Mutational analysis of an antibody Fv designed against a DUF6434 protein

The target is a bacterial DUF6434 domain-containing protein.

Target sequence: MNKDQKTSPENINWHSATLTRETPITESYKHTQNVRRFMKLQCGEHFKFNRDFMSWIKNGTPKTLGDVADQWLHQEMTNKK

Starting Fv, numbered sequentially along each chain: VH: QVQLQQSGSELVRPGASVKLSCKASGYTFTSYYMHWVKQRPGQGLEWIGTIITKFDFAYYDEKFKNKATLTVDTSSSTAFMQLSSLTSEDSAVYFCTRADRGSTPGLDFAYWGQGTLVTVSA VL: QAVVTQESALTTSPGETVTLTCRSSTGADLENHLANWVQEKPDHFFTGLIGDTNNRLPGVPARFSGSLIGHKAALTITGAQTEDESVYFCALADGPRAVFGGGTKLTVL

Predicted starting complex, target first:
């Protein structure tokens, strides 16, 4: 396997980086206040992490923070409060 | 070259329903929300709602939750808005609009369709 | 539901700097309710100018900038041009939801 090219934002500081919907969920992902702030902007002020949702974020399914936000919004409405 | 092509103008009677379309091209349809906005002459802009295209699931302004229904057909990259129980207050130009993916974080209105005129006339 | 307030009209001259403002009636925290600015030109031609309070959107001239001034969001046009005569709308976001202001008619004489 040829791996001659390295083009990636490898060192996301999850505590302080500017986060976008395109920010990749990498193995370094951490549930920080910076991430919570981003998620509140995307999902509304009532956004909250819970244990199952945090496990889902790290299970390989979401590829970006945008995927995370979209899933939370969808689950919130189907759960009805 | 993001493009949002909206359906043609509608002339309808009070009490009827109409379904407007917004065909998207130049990007991955399910990667972006689609917003719908109303403009009446002299009334400025009103946000109607936002659909999460990936899940075909929408959020609405309270004023429109019993007036508008947002849906998508992901296979054709098309968003729809149905307006029901039409009255003269529904006469307006309606726009679909999409954010720029690179914005961080939040919601913006970078790209706009050309608008669809709806006229409700007795 | 909040009301978003903008100046109804402003007048400026070519070359001048003009600032349009936008605020929520509820005093919503602008850290959590980012502002967006949209320009309407004749024949219902809408163009996004600013997202996320200060992020200039693609293709927008550098004379347009977004900022916070106190408890208000602001759109500043540095060196206004005659083609900037337009209506400018602000919208404040709340997650996937938004509220538009009434728009500011800018006249450039």

All structures and binding effects described here are computed, and none has been measured.

The first candidate, VL D94S, seems in the model not to matter for binding. The CDR-L3 aspartate only grazes the target loop residues G44 and E45, and serine makes no lasting contact. Removing a negative charge near E45 might have relieved repulsion, but the position is probably too peripheral for that to count. The starting design remains the incumbent.

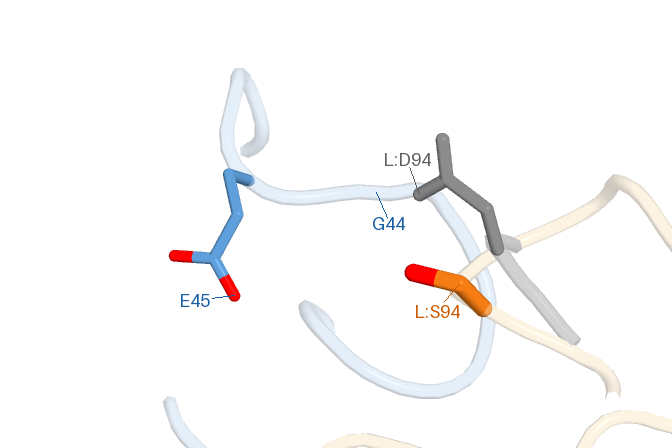
VL D94S beside target G44 and E45, with the old side chain in gray, the new one in orange and target residues in blue. In every panel, a dashed line is a polar contact in that particular model; the text counts only contacts that most of the models share.

For VL G95L, the computed result is probably no real difference in affinity. Glycine skims the target from L41 to G44, whereas leucine rests against G44. The pose shifts, bringing VH F57 onto target T78 but taking VL P96 off target C43. These gains and losses may cancel, and the mutation is not kept.

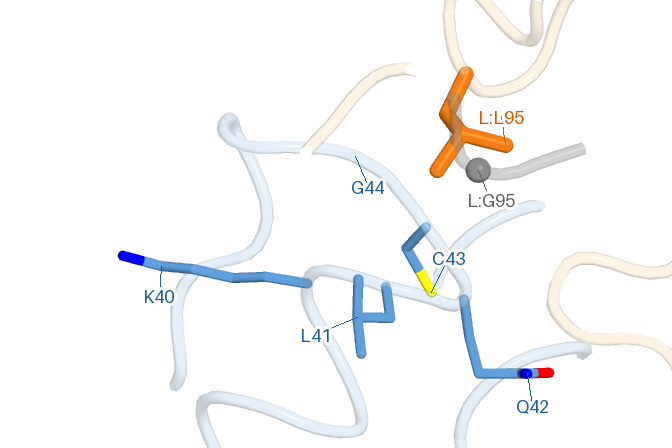
VL G95L with target residues K40 to G44.

According to the prediction, VH K54S + VL D94L binds about as well as the incumbent. The CDR-H2 lysine forms a salt bridge with target D67, while neither the new serine nor the VL leucine holds any steady contact. Unless the two mutations offset each other, this salt bridge appears dispensable, as exposed ion pairs often are. The incumbent stays.

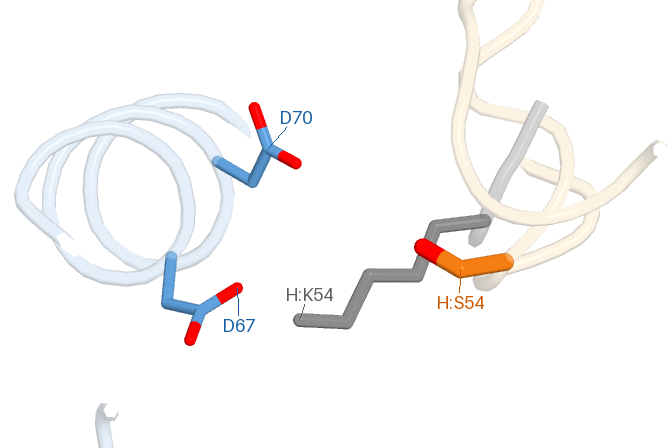
VH K54S near target D67 and D70.

Introduced into the incumbent, VH P105G tightens predicted binding. The CDR-H3 proline lies against F38 and L41 on a target helix; glycine gives up that packing and makes a backbone hydrogen bond to Q42. Proline has no amide hydrogen and restricts the backbone, so glycine plausibly lets the loop settle into a better polar fit. Neighboring VH T104 covers F38 and L41 in the new model. This candidate becomes the incumbent.

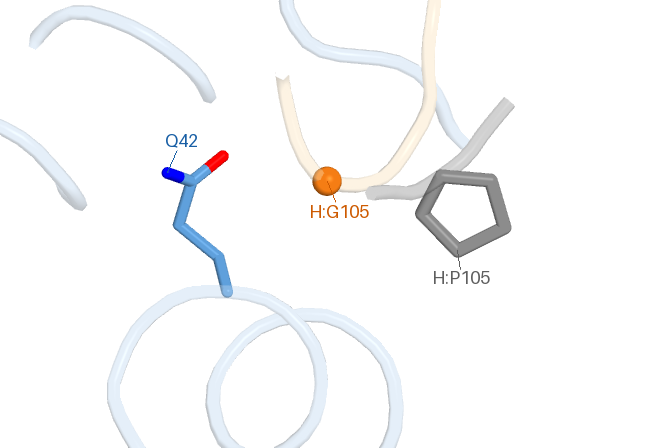
VH P105G and target Q42, with the old binder laid onto the new pose.

Versus the incumbent, VH I52P + VL L34F is predicted to bind far worse. The CDR-H2 isoleucine packs against target D70 and L73, which proline fails to do, while VL position 34 touches target L41 as either leucine or phenylalanine. The pose moves, separating VH F55 from target Q71 and H74, and VH T104 from target F38. A distorted CDR-H2 is a plausible cause, although the bulkier phenylalanine could also displace the binder. Both mutations are discarded.

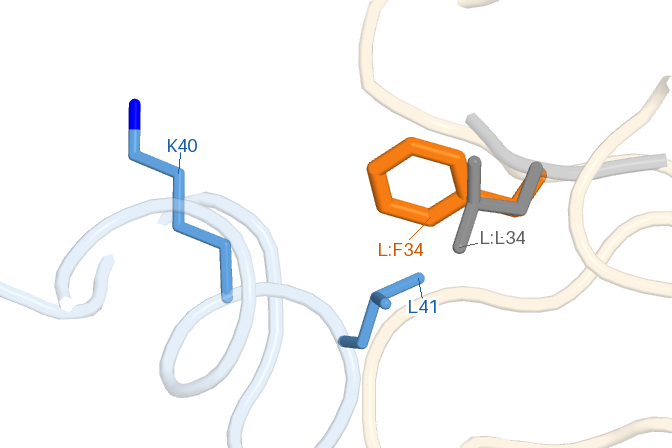
VL L34F near target K40 and L41, with the old binder laid onto the new pose.

Judged against the incumbent, VH K54E + VL N32V has a much looser predicted hold on the target. Here the lysine pairs with both target D67 and D70, and glutamate puts a negative charge beside those same aspartates. In CDR-L1, valine packs against target E45, which asparagine only brushed. Repulsion is the likeliest explanation and fits the earlier tolerance of serine, since losing an attraction can cost less than reversing it. The valine's share cannot be separated, and neither mutation is kept.

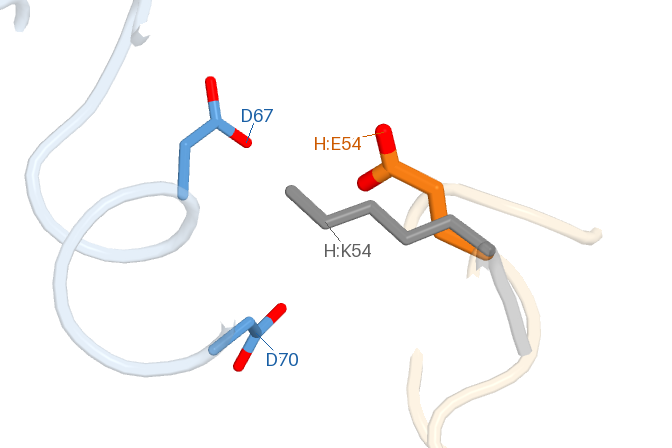
VH K54E near target D67 and D70.

VH S31Y seems, by computation, to hurt binding. Neither serine nor tyrosine at this CDR-H1 position touches the target steadily. Elsewhere, VH T104 exchanges its packing on target L41 for a backbone hydrogen bond to Q42. These contacts do not clearly explain the loss, and serine stays.

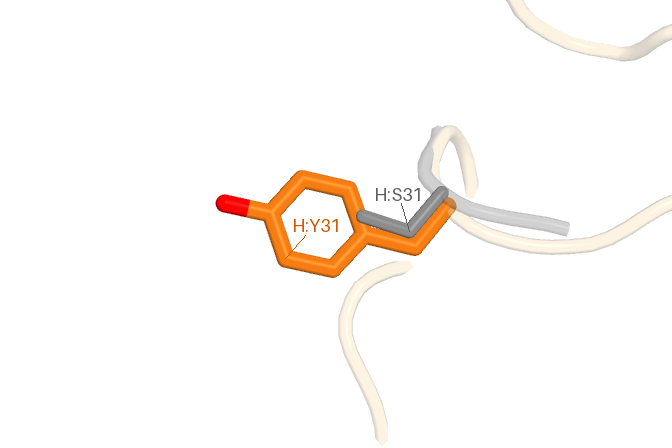
VH S31Y, with no target residue close enough to be drawn.

The reading for VH G106I is a probable loss in predicted affinity. The CDR-H3 glycine sits lightly against target R21 and Q42, and isoleucine packs onto Q42. VH Y59 and T104 gain hydrogen bonds, but VH Y33 loses its packing on target R21 and VH T104 leaves target L41. A branched side chain may crowd this part of the loop at its neighbors' expense, and glycine is retained.

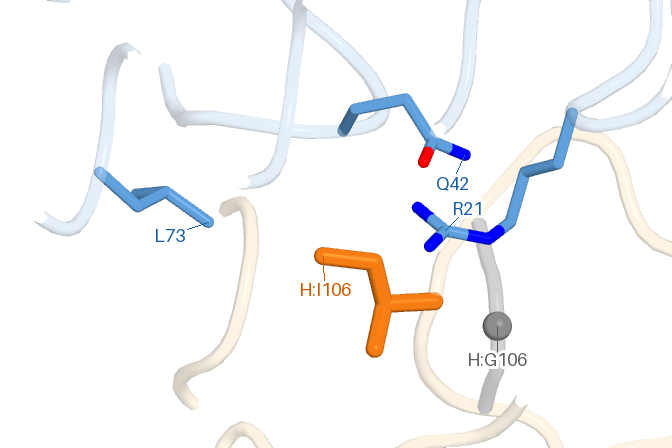
VH G106I among target R21, Q42 and L73.

The prediction has VH Y32V binding worse than the incumbent. Neither residue makes a stable target contact in these models. VH T104 again comes off target L41, although VH Y33, F57 and Y59 gain interactions. The aromatic ring may support the shape of CDR-H1, but the contacts leave the cause uncertain. The mutation is dropped.

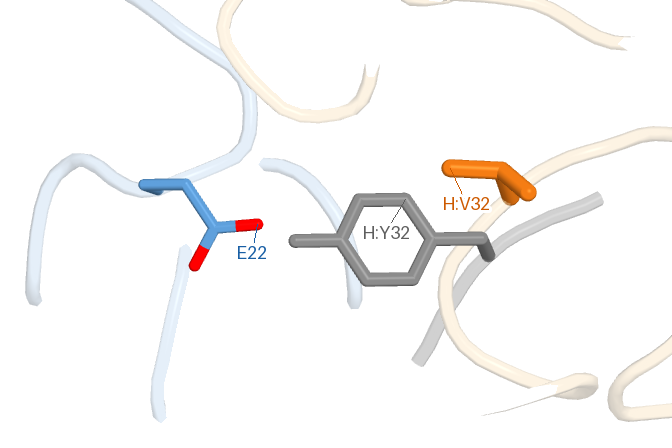
VH Y32V near target E22.

Built into the incumbent, VH F57G roughly preserves predicted binding. The CDR-H2 phenylalanine covers target H74 and M77, whereas glycine scarcely reaches M77. VH Y59 picks up packing and a hydrogen bond with target E76, and VL H33 packs against target E45, while VH Y33, F55 and T104 each lose some packing. The rearrangement may compensate for the missing ring. With no gain, the incumbent is unchanged.

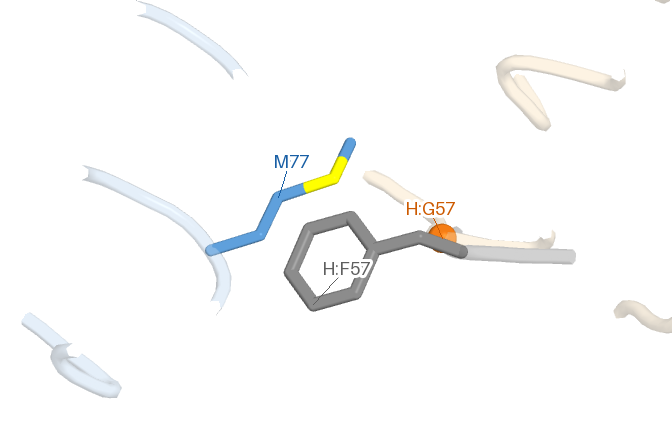
VH F57G and target M77, with the old binder laid onto the new pose.

Relative to the incumbent, VH R101E + VH S103T is predicted to bind better. Both lie in CDR-H3, facing the target loop that carries R21 and E22. Arginine packs against E22 and glutamate largely withdraws from it, while threonine keeps serine's backbone-to-backbone hydrogen bond with R21. Between them, VH G102 gains a backbone hydrogen bond to E22, although VH F55 loses touch with target Q71. Glutamate may suit the nearby positive charge of R21, or threonine may steady the loop, but neither is tested alone. Both are carried forward in the new incumbent.

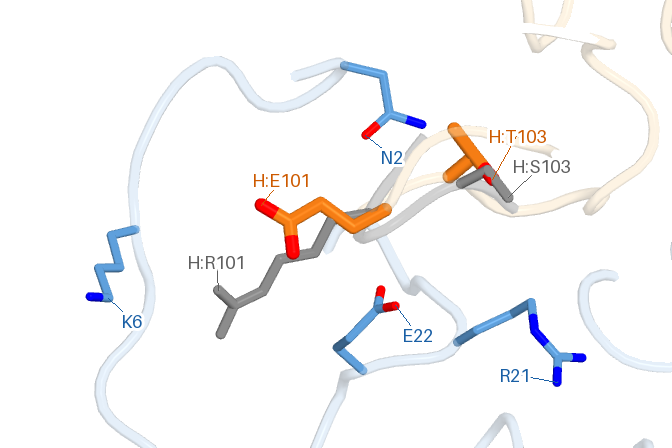
VH R101E + VH S103T with target N2, K6, R21 and E22.

Compared with that incumbent, VH Y33R has a firmer predicted hold. The CDR-H1 tyrosine packs against and hydrogen bonds to target D70. Arginine makes a salt bridge with D70 and also hydrogen bonds to the backbone of Q42, linking two target helices. VH S31 and Y32 now engage target R21, and VH Y32 hydrogen bonds to E22, while VH K54 releases D70 and VH G102 releases E22. The gains apparently outweigh both these losses and the like charge of nearby target R21. This candidate becomes the incumbent.

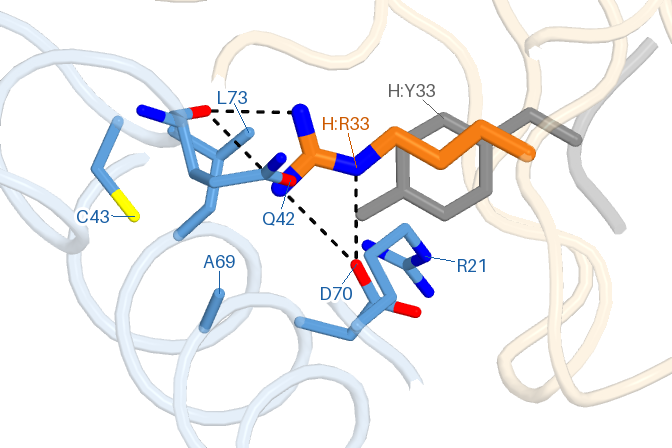
VH Y33R among target R21, Q42, D70 and L73.

VH R33I appears in the model to hurt binding. Isoleucine can form neither the salt bridge to target D70 nor the hydrogen bond to Q42, and only grazes R21 and D70. The contacts of VH S31 and Y32 with the target loop also disappear, though VH T103 regains its backbone bond to R21. Taken with tyrosine, this suggests that the site rewards a long hydrogen-bond donor, preferably a charged one. Arginine stays.

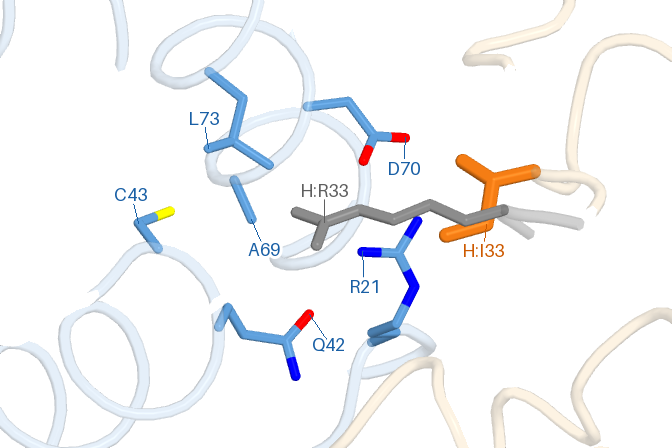
VH R33I among target R21, Q42, D70 and L73.

For VL N32Y, the prediction is probably no real change in affinity. Asparagine lightly touches target L41 and E45, whereas tyrosine lies against R37, K40 and E45. Packing on these flexible, charged side chains may yield little because they are already well solvated. The mutation is not adopted.

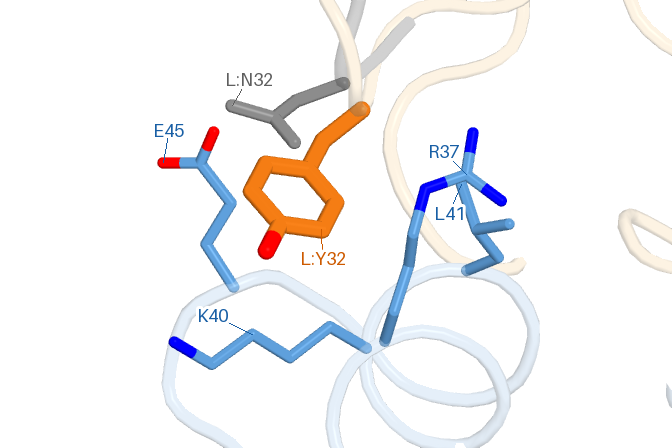
VL N32Y with target R37, K40, L41 and E45.

According to the model, VH R33Y + VH F55K binds far worse than the incumbent. The restored tyrosine packs against and hydrogen bonds to target R21 and D70, but lacks the salt bridge and the link to Q42. Lysine lies along target D70, Q71 and H74 as phenylalanine did, adding a hydrogen bond to Q71. The pose shifts, and VH S31 and Y32 lose contacts with the target loop. Undoing a favorable mutation probably explains part of the drop, and lysine may be a poor substitute for the ring. Both are rejected.

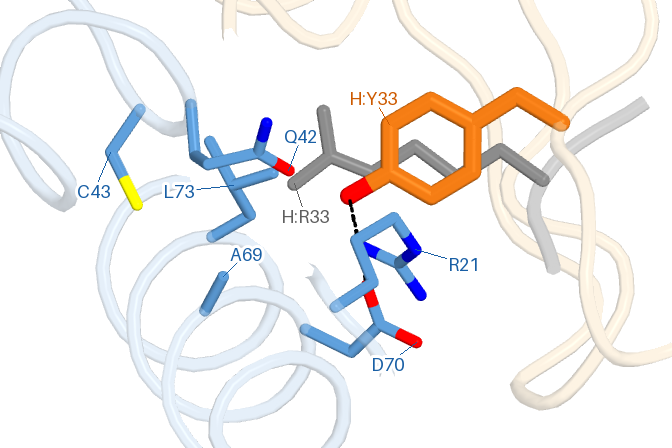
VH R33Y among target R21, Q42, D70 and L73.

Placed in the incumbent, VH F55I loosens predicted binding. Phenylalanine spans target D70, Q71 and H74, but isoleucine reaches only H74. VH S31 and Y32 lose contacts with the target loop, and a new salt bridge from VH E101 to target R21 does not make up the difference. Hydrophobicity alone seems insufficient; together with the lysine candidate, this points to a preference for a broad, flat ring. Phenylalanine is kept.

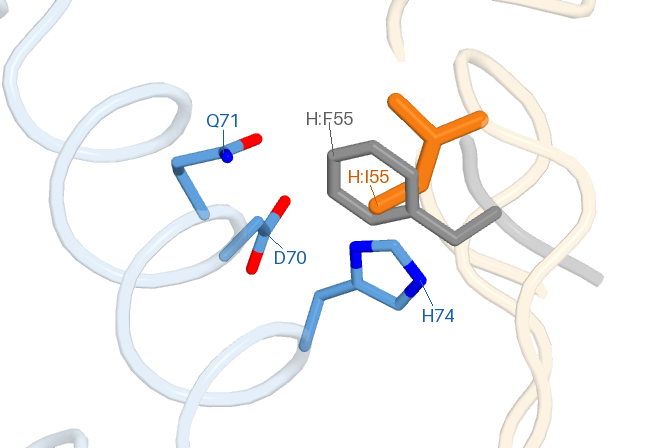
VH F55I against target D70, Q71 and H74.

The best design overall carries VH Y33R + VH R101E + VH S103T + VH P105G, with VL unchanged. It is predicted to bind far better than the starting Fv, and its interface is modelled with confidence.

Final Fv: VH: QVQLQQSGSELVRPGASVKLSCKASGYTFTSYRMHWVKQRPGQGLEWIGTIITKFDFAYYDEKFKNKATLTVDTSSSTAFMQLSSLTSEDSAVYFCTRADEGTTGGLDFAYWGQGTLVTVSA VL: QAVVTQESALTTSPGETVTLTCRSSTGADLENHLANWVQEKPDHFFTGLIGDTNNRLPGVPARFSGSLIGHKAALTITGAQTEDESVYFCALADGPRAVFGGGTKLTVL

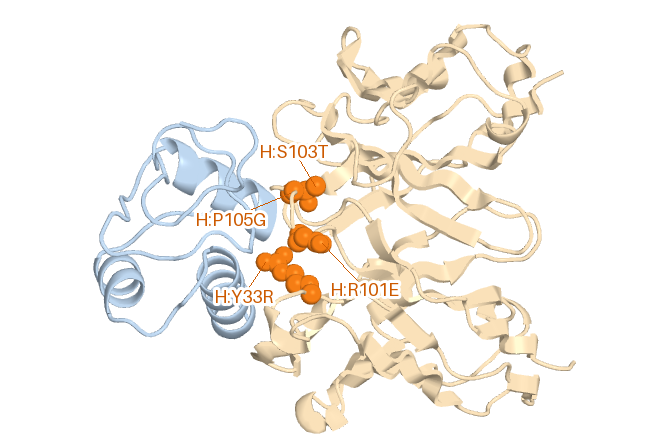
The final complex, with the target in pale blue, the binder in pale orange and side chains that differ from the start as orange spheres.

The predictions favor a binder that joins the target's two contacted helices and the R21–E22 loop, mainly through VH. Arginine at VH 33 serves best among the residues tried, pairing with target D70 and reaching the backbone of Q42. Along the helix from D70 to M77, the models prefer an aromatic ring at VH 55 and, less certainly, isoleucine at VH 52, while the ring at VH 57 is replaceable. In CDR-H3 they favor glycines at VH 105 and 106 beside target Q42, with VH T104 covering F38 and L41, and VH E101 and T103 as a pair. VH S31 and Y32 are best retained and ultimately bind the R21–E22 loop. VL L34 and P96 supply nonpolar contacts to target L41, C43 and L73.

The predictions argue against bulk at VH 31 or 106, branched aliphatic residues at VH 32, 33 or 55, and proline at VH 105. On the evidence of paired mutations only, they also discourage proline at VH 52 and an acidic residue facing target D67 and D70. Extra packing from VL 32 or 95 at the rim brings no expected gain.